Designing a nanobody against a Legionella winged helix-turn-helix protein

The target is a winged helix-turn-helix domain-containing protein from Legionella, possibly a single domain of it: MKKKNSPDSLGNPPKNSQGYSNLKPNQRARILKAFKINPRLSTFTLRKMGIVSPAPRIGELREFHEIDTEWTDEADENGVMHHIALYVYYGKKSDLEGN

The starting nanobody binder, numbered sequentially rather than by an antibody scheme, is: EVQLQASGGGLVQAGGSLRLSCAASRSLSSFKLMGWYRQAPGKQRELVASIASRGYIIYPDSVKGRFAISRDNAENTVYLQMNSLKPEDTAVYYCNTFASGGQDFWGQGTQVTVSS

Computed backbone of the complex, before any changes:
């Protein structure tokens, strides 16, 4: 069998594996891990984590997770205020108590 | 405007217990999240425990099994029971609540000091 990955001694990613670190399941797992440390994650925070398109990833997570969208003001690196999404985590739908 | 009054801090020996209280000036039902954070000198503020309005609770691994967050809606109060305290738990503890519209409220801190 051929090797599945070419060695990359220079740190460059192989072209055929582009976006492996950006695969949607990996991005969703990173978001869920981050929610275990902070139940509120802004769009800026998610982008700093390498989640290029936070809204679609949150939308996919909402299938099994309770996540609200709120709006907040957050300064960028230059001190400019932006009105951006803040995602609030309430847990897995299967873990929430029925009422 | 929400006022949060944290109390219950103090000096305790390692292995001991403390209970922190956070009295809110408004019904707890008006908040989406309620929780406790702590900050030791030279460190970033970190989550200690969070309870969502729908009952979901988060504990970081560093306190899981030792700390318990709870609430009393009749008293508008959020509690943090801290057991098996370690010197590493020494910090200022802050009560926090979060409401719709991105409204984030913080109480004044209460000092917890755990001696070895």
């Amino acid at each position: 069998m051929k090797k599945k990955n070419s060695p990359d001694s220079l740190g460059n990613p192989p072209k055929n594996s582009q976006g492996y670190s950006n695969l949607k399941p990996n991005q969703r797992a990173r978001i869920l891990k981050a929610f275990k440390i902070n139940p509120r994650l802004s769009t800026f925070t998610l982008r700093k984590m390498g989640i290029v398109s936070p809204a679609p990833r949150i939308g996919e997570l909402r299938e099994f997770h309770e996540i609200d969208t709120e709006w907040t003001d957050e300064a960028d690196e230059n001190g400019v205020m932006h009105h951006i999404a803040l995602y609030v985590y309430y847990g897995k739908k299967s873990d929430l108590e029925g009422n | 405007e929400v006022q949060l009054q944290a109390s219950g801090g103090g000096l305790v020996q390692a292995g001991g217990s403390l209970r922190l209280s956070c009295a809110a000036s408004r019904s707890l039902s008006s908040f989406k999240l309620m929780g406790w954070y702590r900050q030791a000198p030279g460190k970033q503020r970190e989550l200690v425990a969070s309870i969502a309005s729908r009952g979901y609770i988060i504990y970081p691994d560093s306190v899981k099994g030792r700390f318990a967050i709870s609430r009393d809606n009749a008293e508008n109060t959020v509690y943090l029971q801290m057991n098996s305290l370690k010197p590493e738990d020494t910090a200022v503890y802050y009560c926090n609540t979060f409401a719709s519209g991105g409204q984030d409220f913080w109480g004044q801190g209460t000092q917890v000091t755990v001696s070895s």

All structures and effects on binding described here are computed predictions, not measurements.

1. What happens when binder tyrosine 56 is changed to glycine? The mutant is predicted to bind better and becomes the baseline. In CDR2, Tyr56 lies against target Tyr89, Tyr90 and Gly91, whereas glycine only grazes Tyr90 and Leu96. Binder Ile58 leaves target Pro39, but binder Leu33 gains target Tyr90, and binder Leu47 gains target Ile37 and Pro39. Removing the ring may let the surrounding surface settle more favorably.

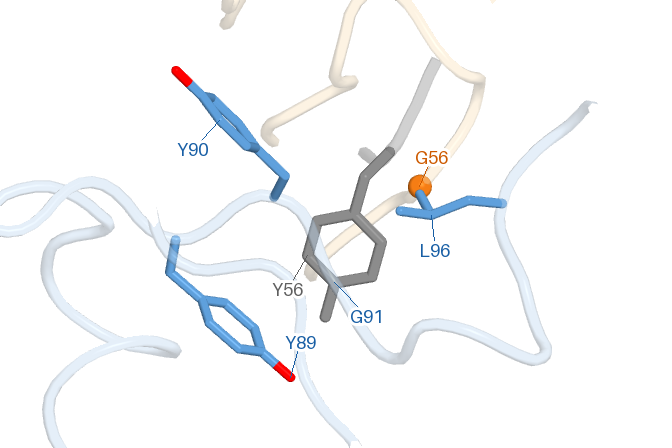
Tyrosine 56 to glycine is shown near target Tyr89, Tyr90, Gly91 and Leu96, with the old side chain gray, the new residue orange and the target blue. These views use one predicted model apiece and draw its polar contacts as dashes; a bond that most other predictions lack is treated as absent in the text.

2. How does leucine 33 to proline fare in CDR1? It is predicted to be severely damaging, and the baseline stands. Leu33 touches target Pro39, Arg40, Val88 and Tyr90, while the mutant yields no reliable model of the complex. Proline probably cannot fill this largely nonpolar patch, and it may also distort the binder's backbone.

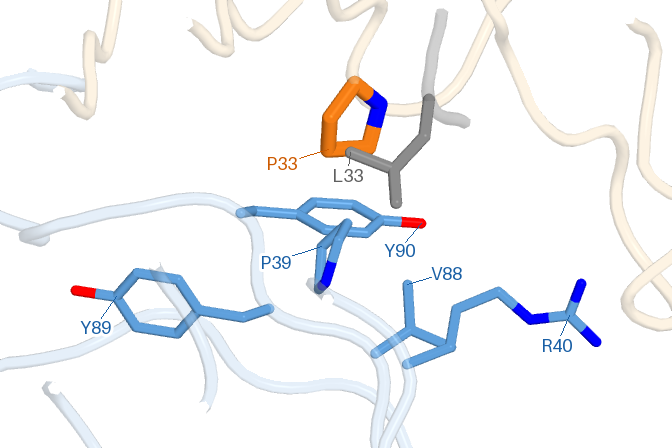
Leucine 33 to proline is shown near target Pro39, Arg40, Val88 and Tyr90.

3. What comes of combining phenylalanine 98 to tyrosine with glutamine 103 to lysine in CDR3? The pair is predicted to strengthen binding, and both are carried forward. Tyr98 keeps the ring's contacts with target Arg40, Glu70 and Val88, loses Leu86 and adds a hydrogen bond to Glu70. Position 103 makes no lasting contact either way. Binder Ile58 regains target Pro39 as binder Leu47 leaves it, and binder Asn96 loses its hydrogen bond to target Arg40. The new hydroxyl is a plausible cause, but neither mutation is tested alone.

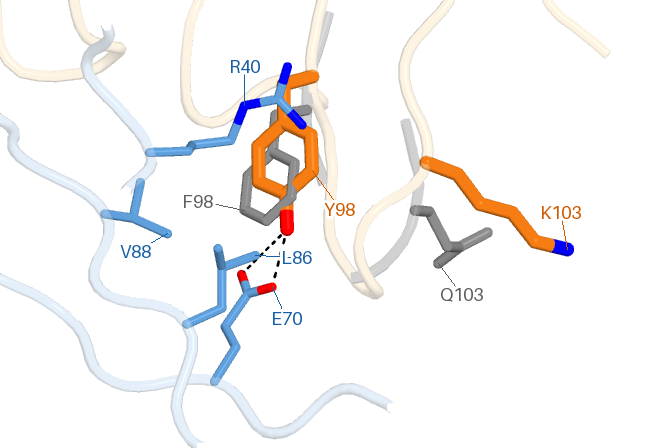
Phenylalanine 98 to tyrosine and glutamine 103 to lysine are shown with target Arg40, Glu70, Leu86 and Val88.

4. What does alanine 52 to serine do in CDR2? It is predicted to be beneficial and joins the baseline. Serine still rests against target Tyr90, as alanine does, and also hydrogen bonds to its backbone. Binder Arg54 gains contact with Tyr90, while binder Leu33 loses it. The hydroxyl seems to supply a polar partner with little added bulk.

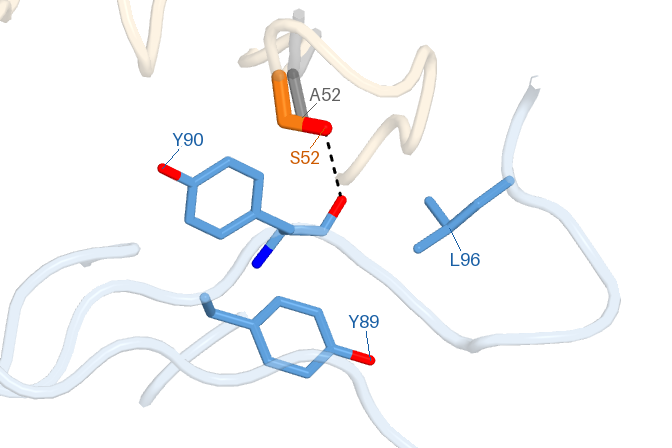
Alanine 52 to serine is shown near target Tyr89, Tyr90 and Leu96.

5. What is the effect of arginine 54 to lysine together with tyrosine 98 to arginine? The mutant is predicted to bind far worse and is dropped. In the baseline, Arg54 forms a salt bridge with target Glu66, touches Tyr90 and Leu96, and shares a backbone hydrogen bond with Glu97. Binder Tyr98 engages target Arg40 and Glu70. The mutant cannot be placed with confidence. Lysine may replace arginine poorly, or Arg98 may repel target Arg40, but the pairing hides which matters.

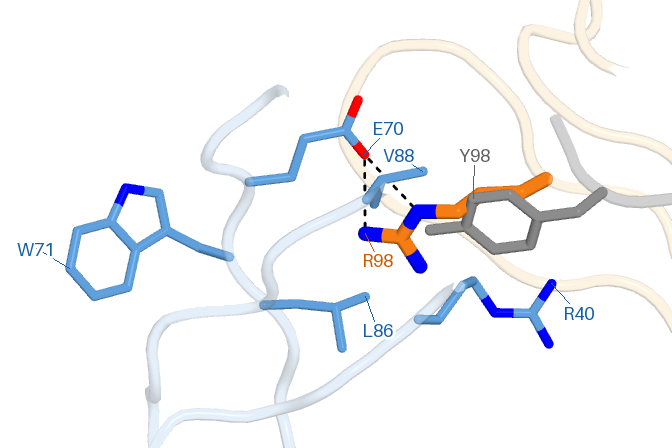
Tyrosine 98 to arginine is shown near target Arg40, Glu70, Leu86 and Val88.

6. How does the binder respond to arginine 54 to serine with serine 100 to threonine? The combination is predicted to weaken binding and is not kept. Ser54 has only a hydrogen bond to target Glu66 in place of arginine's salt bridge and wider contacts. In CDR3, Thr100 hydrogen bonds to target Glu70, which serine merely brushes. Among other shifts, binder Ser52 loses its bond to the backbone of target Tyr90. The losses in CDR2 may outweigh the gain, though the mutations are not separated.

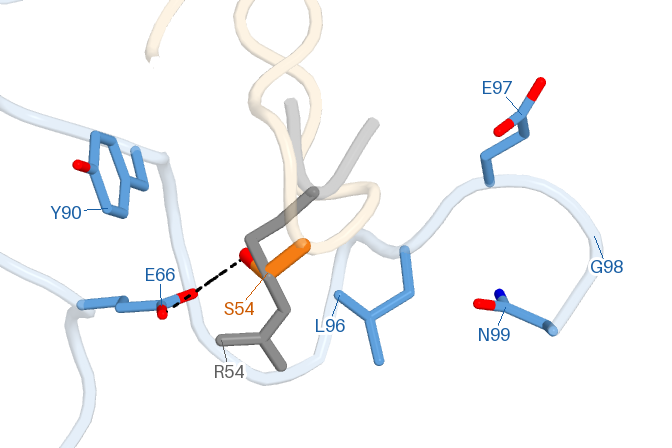
Arginine 54 to serine is shown near target Glu66, Tyr90, Leu96 and Glu97.

7. What follows from glycine 56 to isoleucine? This is predicted to be highly deleterious, so glycine stays. Gly56 lightly touches target Tyr90, Gly91 and Leu96, and no dependable binding arrangement emerges with isoleucine. Size alone is an unlikely explanation, since the larger tyrosine fits in the starting design. Branching close to the backbone may suit this part of the loop badly.

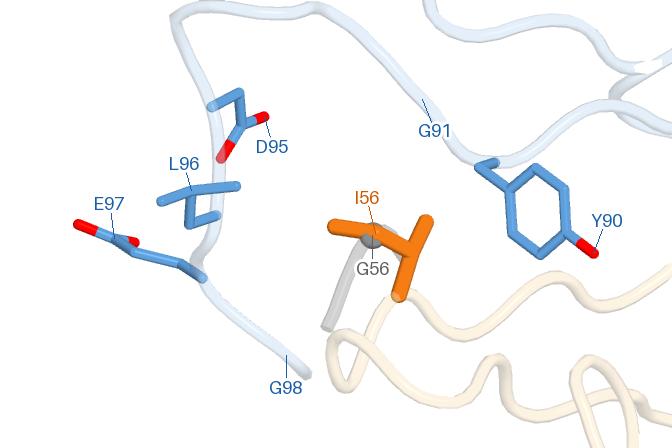
Glycine 56 to isoleucine is shown near target Tyr90, Gly91 and Leu96.

8. Does alanine 99 to arginine change anything in CDR3? It is predicted to be neutral, leaving the baseline as it is. Alanine just reaches target Glu70, and arginine finds no stable partner. A nearby acid evidently does not guarantee a salt bridge.

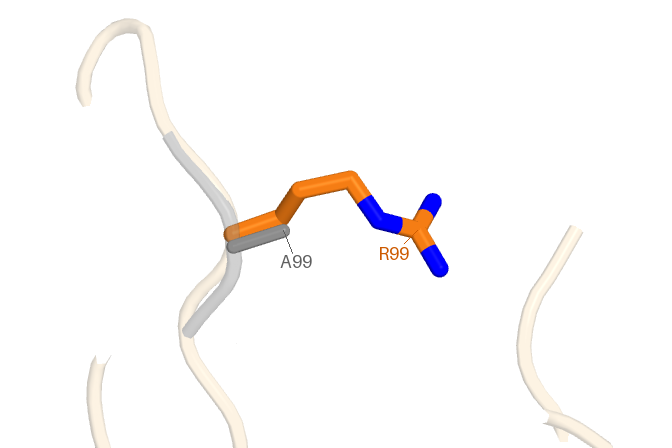
Alanine 99 to arginine is shown, with no target residue close enough to be drawn.

9. What about serine 100 to asparagine? The mutation is predicted to be tolerated without benefit and is not adopted. Both residues only skim target Glu70, which suggests that this position lies at the edge of the interface.

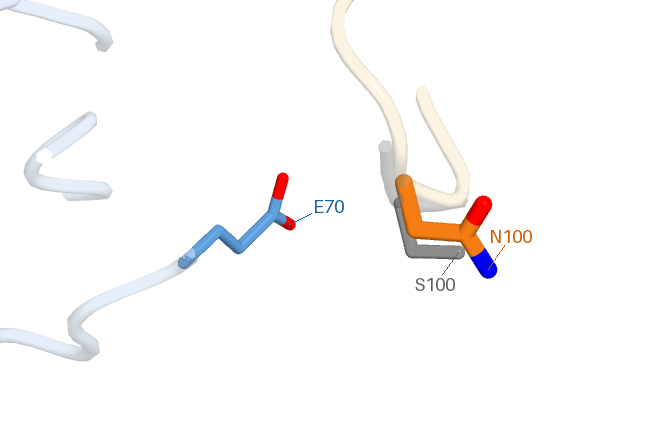
Serine 100 to asparagine is shown near target Glu70.

10. How does tyrosine 59 to methionine perform in CDR2? The mutant is predicted to bind about as well as the baseline, which is retained. Either side chain makes only glancing contact with target Lys36. Binder Pro60 gains target Ile37, and binder Lys64 no longer sits near the like charge of target Lys36, but these shifts appear to count for little.

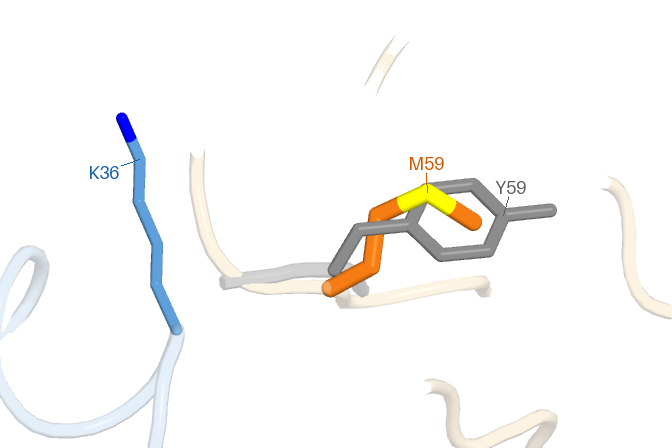
Tyrosine 59 to methionine is shown near target Lys36.

11. What does serine 53 to arginine bring to CDR2? It is predicted to be harmless but no improvement, so serine remains. Serine grazes target Tyr90 and Glu97, while arginine hydrogen bonds to Tyr90. The bond may be too exposed to water to add much.

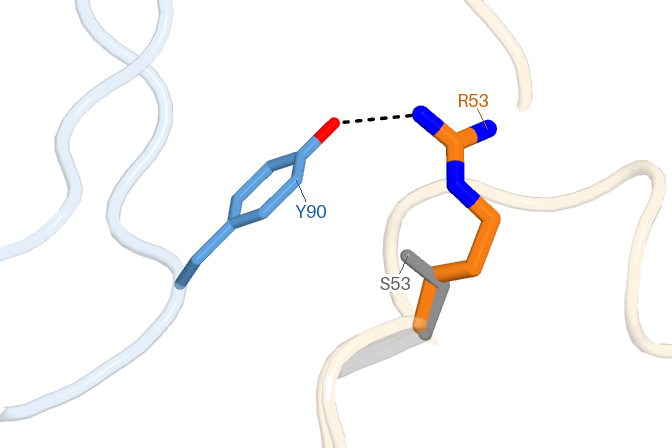
Serine 53 to arginine is shown near target Tyr90.

12. What results from tyrosine 98 to valine? It is predicted to weaken binding sharply and is discarded. Valine still touches target Arg40 but loses both the packing and the hydrogen bond with Glu70. New contacts, including binder Lys32 against target Glu70 and the backbone of binder Gly102 with target Arg40, do not compensate. An aromatic ring, whether phenylalanine or tyrosine, seems to span this site as valine cannot.

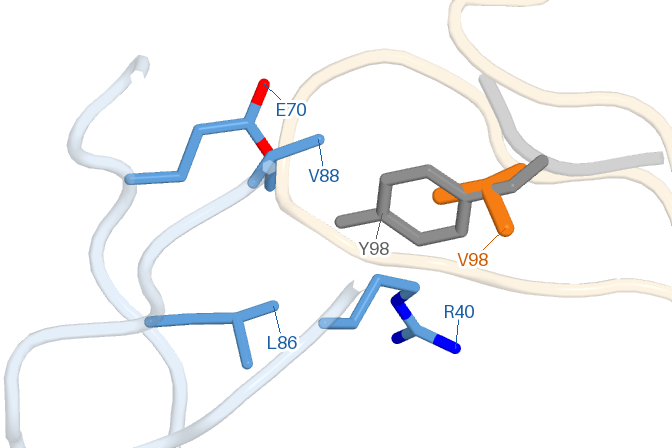
Tyrosine 98 to valine is shown near target Arg40, Glu70, Leu86 and Val88.

13. Does glycine 101 to arginine matter in CDR3? Binding is predicted to be essentially unchanged, and the baseline holds. Both residues hydrogen bond to target Glu70 through their backbone, which probably explains why the side chain makes little difference.

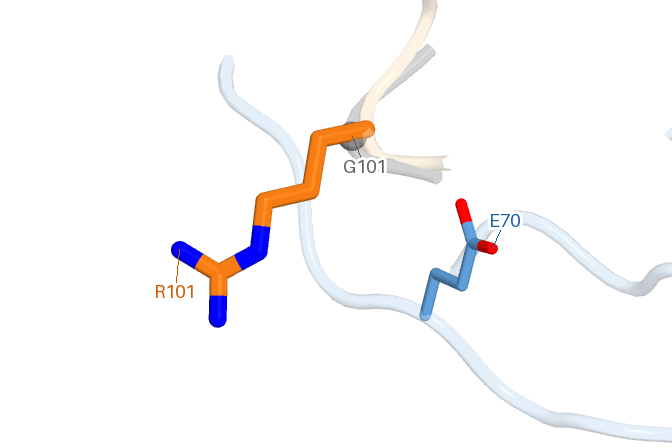
Glycine 101 to arginine is shown near target Glu70.

14. How does serine 52 to aspartate turn out? It is predicted to be very harmful and is set aside. Aspartate still touches target Tyr90 but loses the backbone hydrogen bond. Binder Arg54 also loses target Tyr90 and Leu96, and binder Ile58 loses target Pro39. Alanine manages without that bond, so the larger cost may be crowding a negative charge into a tight space.

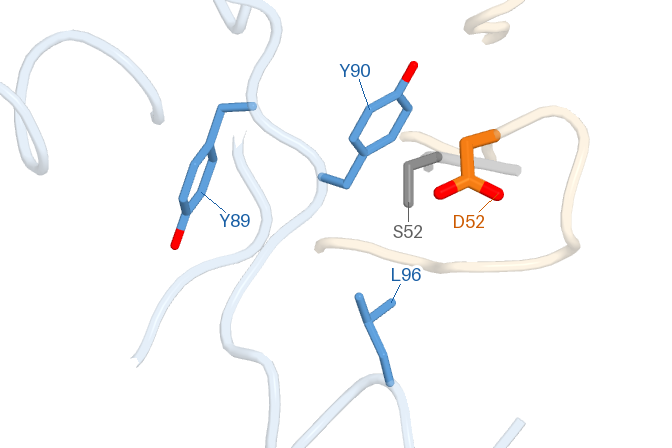
Serine 52 to aspartate is shown near target Tyr89, Tyr90 and Leu96.

15. What is the result of serine 53 to isoleucine? The mutation is predicted to be neutral and is not carried forward. Isoleucine turns a light touch on target Tyr90 into packing, and binder Gly56 gains a backbone hydrogen bond with the same residue. The contacts do not explain why this brings no gain.

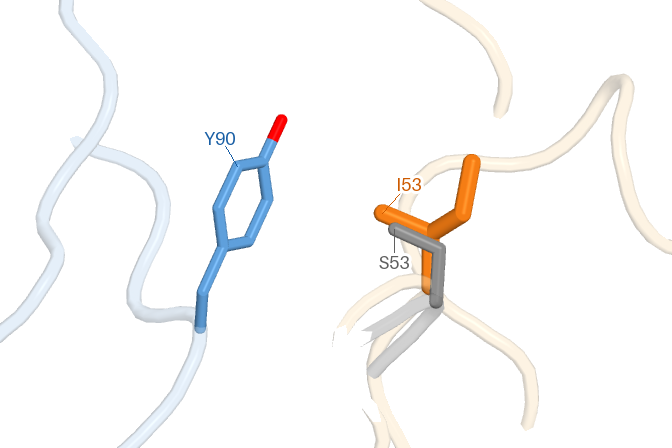
Serine 53 to isoleucine is shown near target Tyr90.

16. What happens with arginine 54 to phenylalanine plus isoleucine 58 to tyrosine? Together they are predicted to be severely damaging, and neither is kept. In the baseline, Arg54 pairs with target Glu66, and binder Ile58 rests on target Lys36, Pro39 and Tyr89. The mutant gives no trustworthy complex. Phenylalanine cannot form the salt bridge and tyrosine may crowd its neighbors, so either could be responsible.

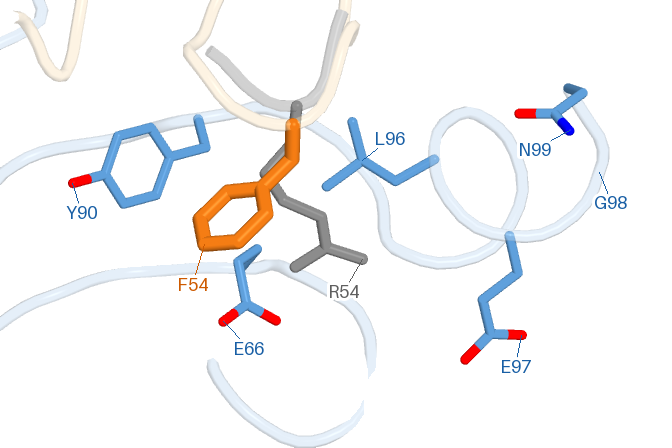
Arginine 54 to phenylalanine is shown near target Glu66, Tyr90, Leu96 and Glu97.

17. How does serine 52 to phenylalanine compare? The mutant is predicted to bind much worse, and Ser52 stays. The ring touches target Tyr90 and Leu96 but gives up serine's hydrogen bond. Binder Arg54 loses those same residues, and binder Ile58 loses target Pro39. As with aspartate, a larger side chain appears to displace useful neighbors.

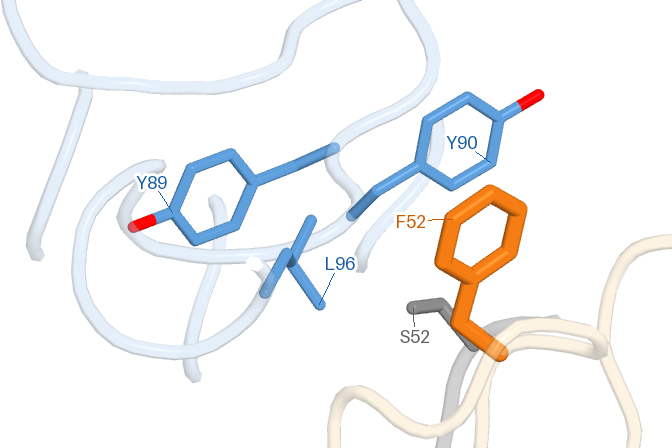
Serine 52 to phenylalanine is shown near target Tyr89, Tyr90 and Leu96.

The best design is mutant 4, which carries tyrosine 56 to glycine, phenylalanine 98 to tyrosine, glutamine 103 to lysine and alanine 52 to serine. It has a confidently modelled interface and is predicted to bind far better than the starting design: EVQLQASGGGLVQAGGSLRLSCAASRSLSSFKLMGWYRQAPGKQRELVASISSRGGIIYPDSVKGRFAISRDNAENTVYLQMNSLKPEDTAVYYCNTYASGGKDFWGQGTQVTVSS

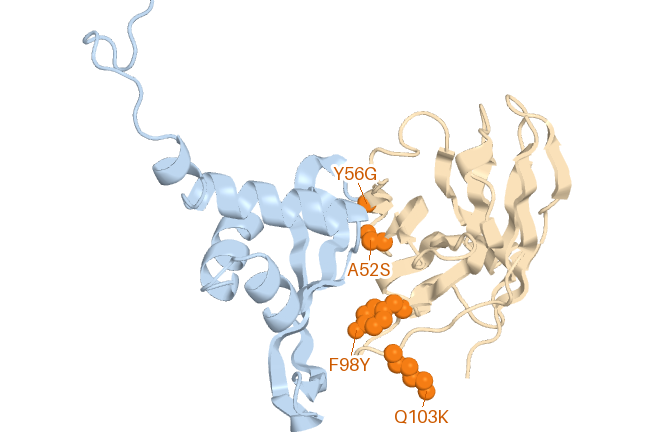
The final complex is shown with the target pale blue, the binder pale orange and the side chains that differ from the start as orange spheres.

Against this target, the predictions favor nonpolar packing flanked by complementary charges. Binder Leu33 and Ile58 cover the patch around target Pro39, Val88 and Tyr89. Beside target Tyr90, the models prefer a small hydrogen-bonding serine at binder position 52 and glycine at 56. An aromatic residue suits binder position 98, with tyrosine reaching across target Arg40 and bonding to Glu70.

The modelled salt bridges join binder Lys32 to target Asp68 and Glu70, binder Arg54 to target Glu66, binder Arg71 to target Glu97, and binder Asp104 to target Arg40. Of these binder residues, only Arg54 is mutated, always alongside another change, so the case for keeping it is suggestive rather than settled.

The predictions argue against proline at binder position 33, aspartate or a bulky ring at 52, isoleucine at 56 and valine at 98. Binder positions 53, 59, 99, 100 and 101 accept the single mutations tried but show no predicted gain from them.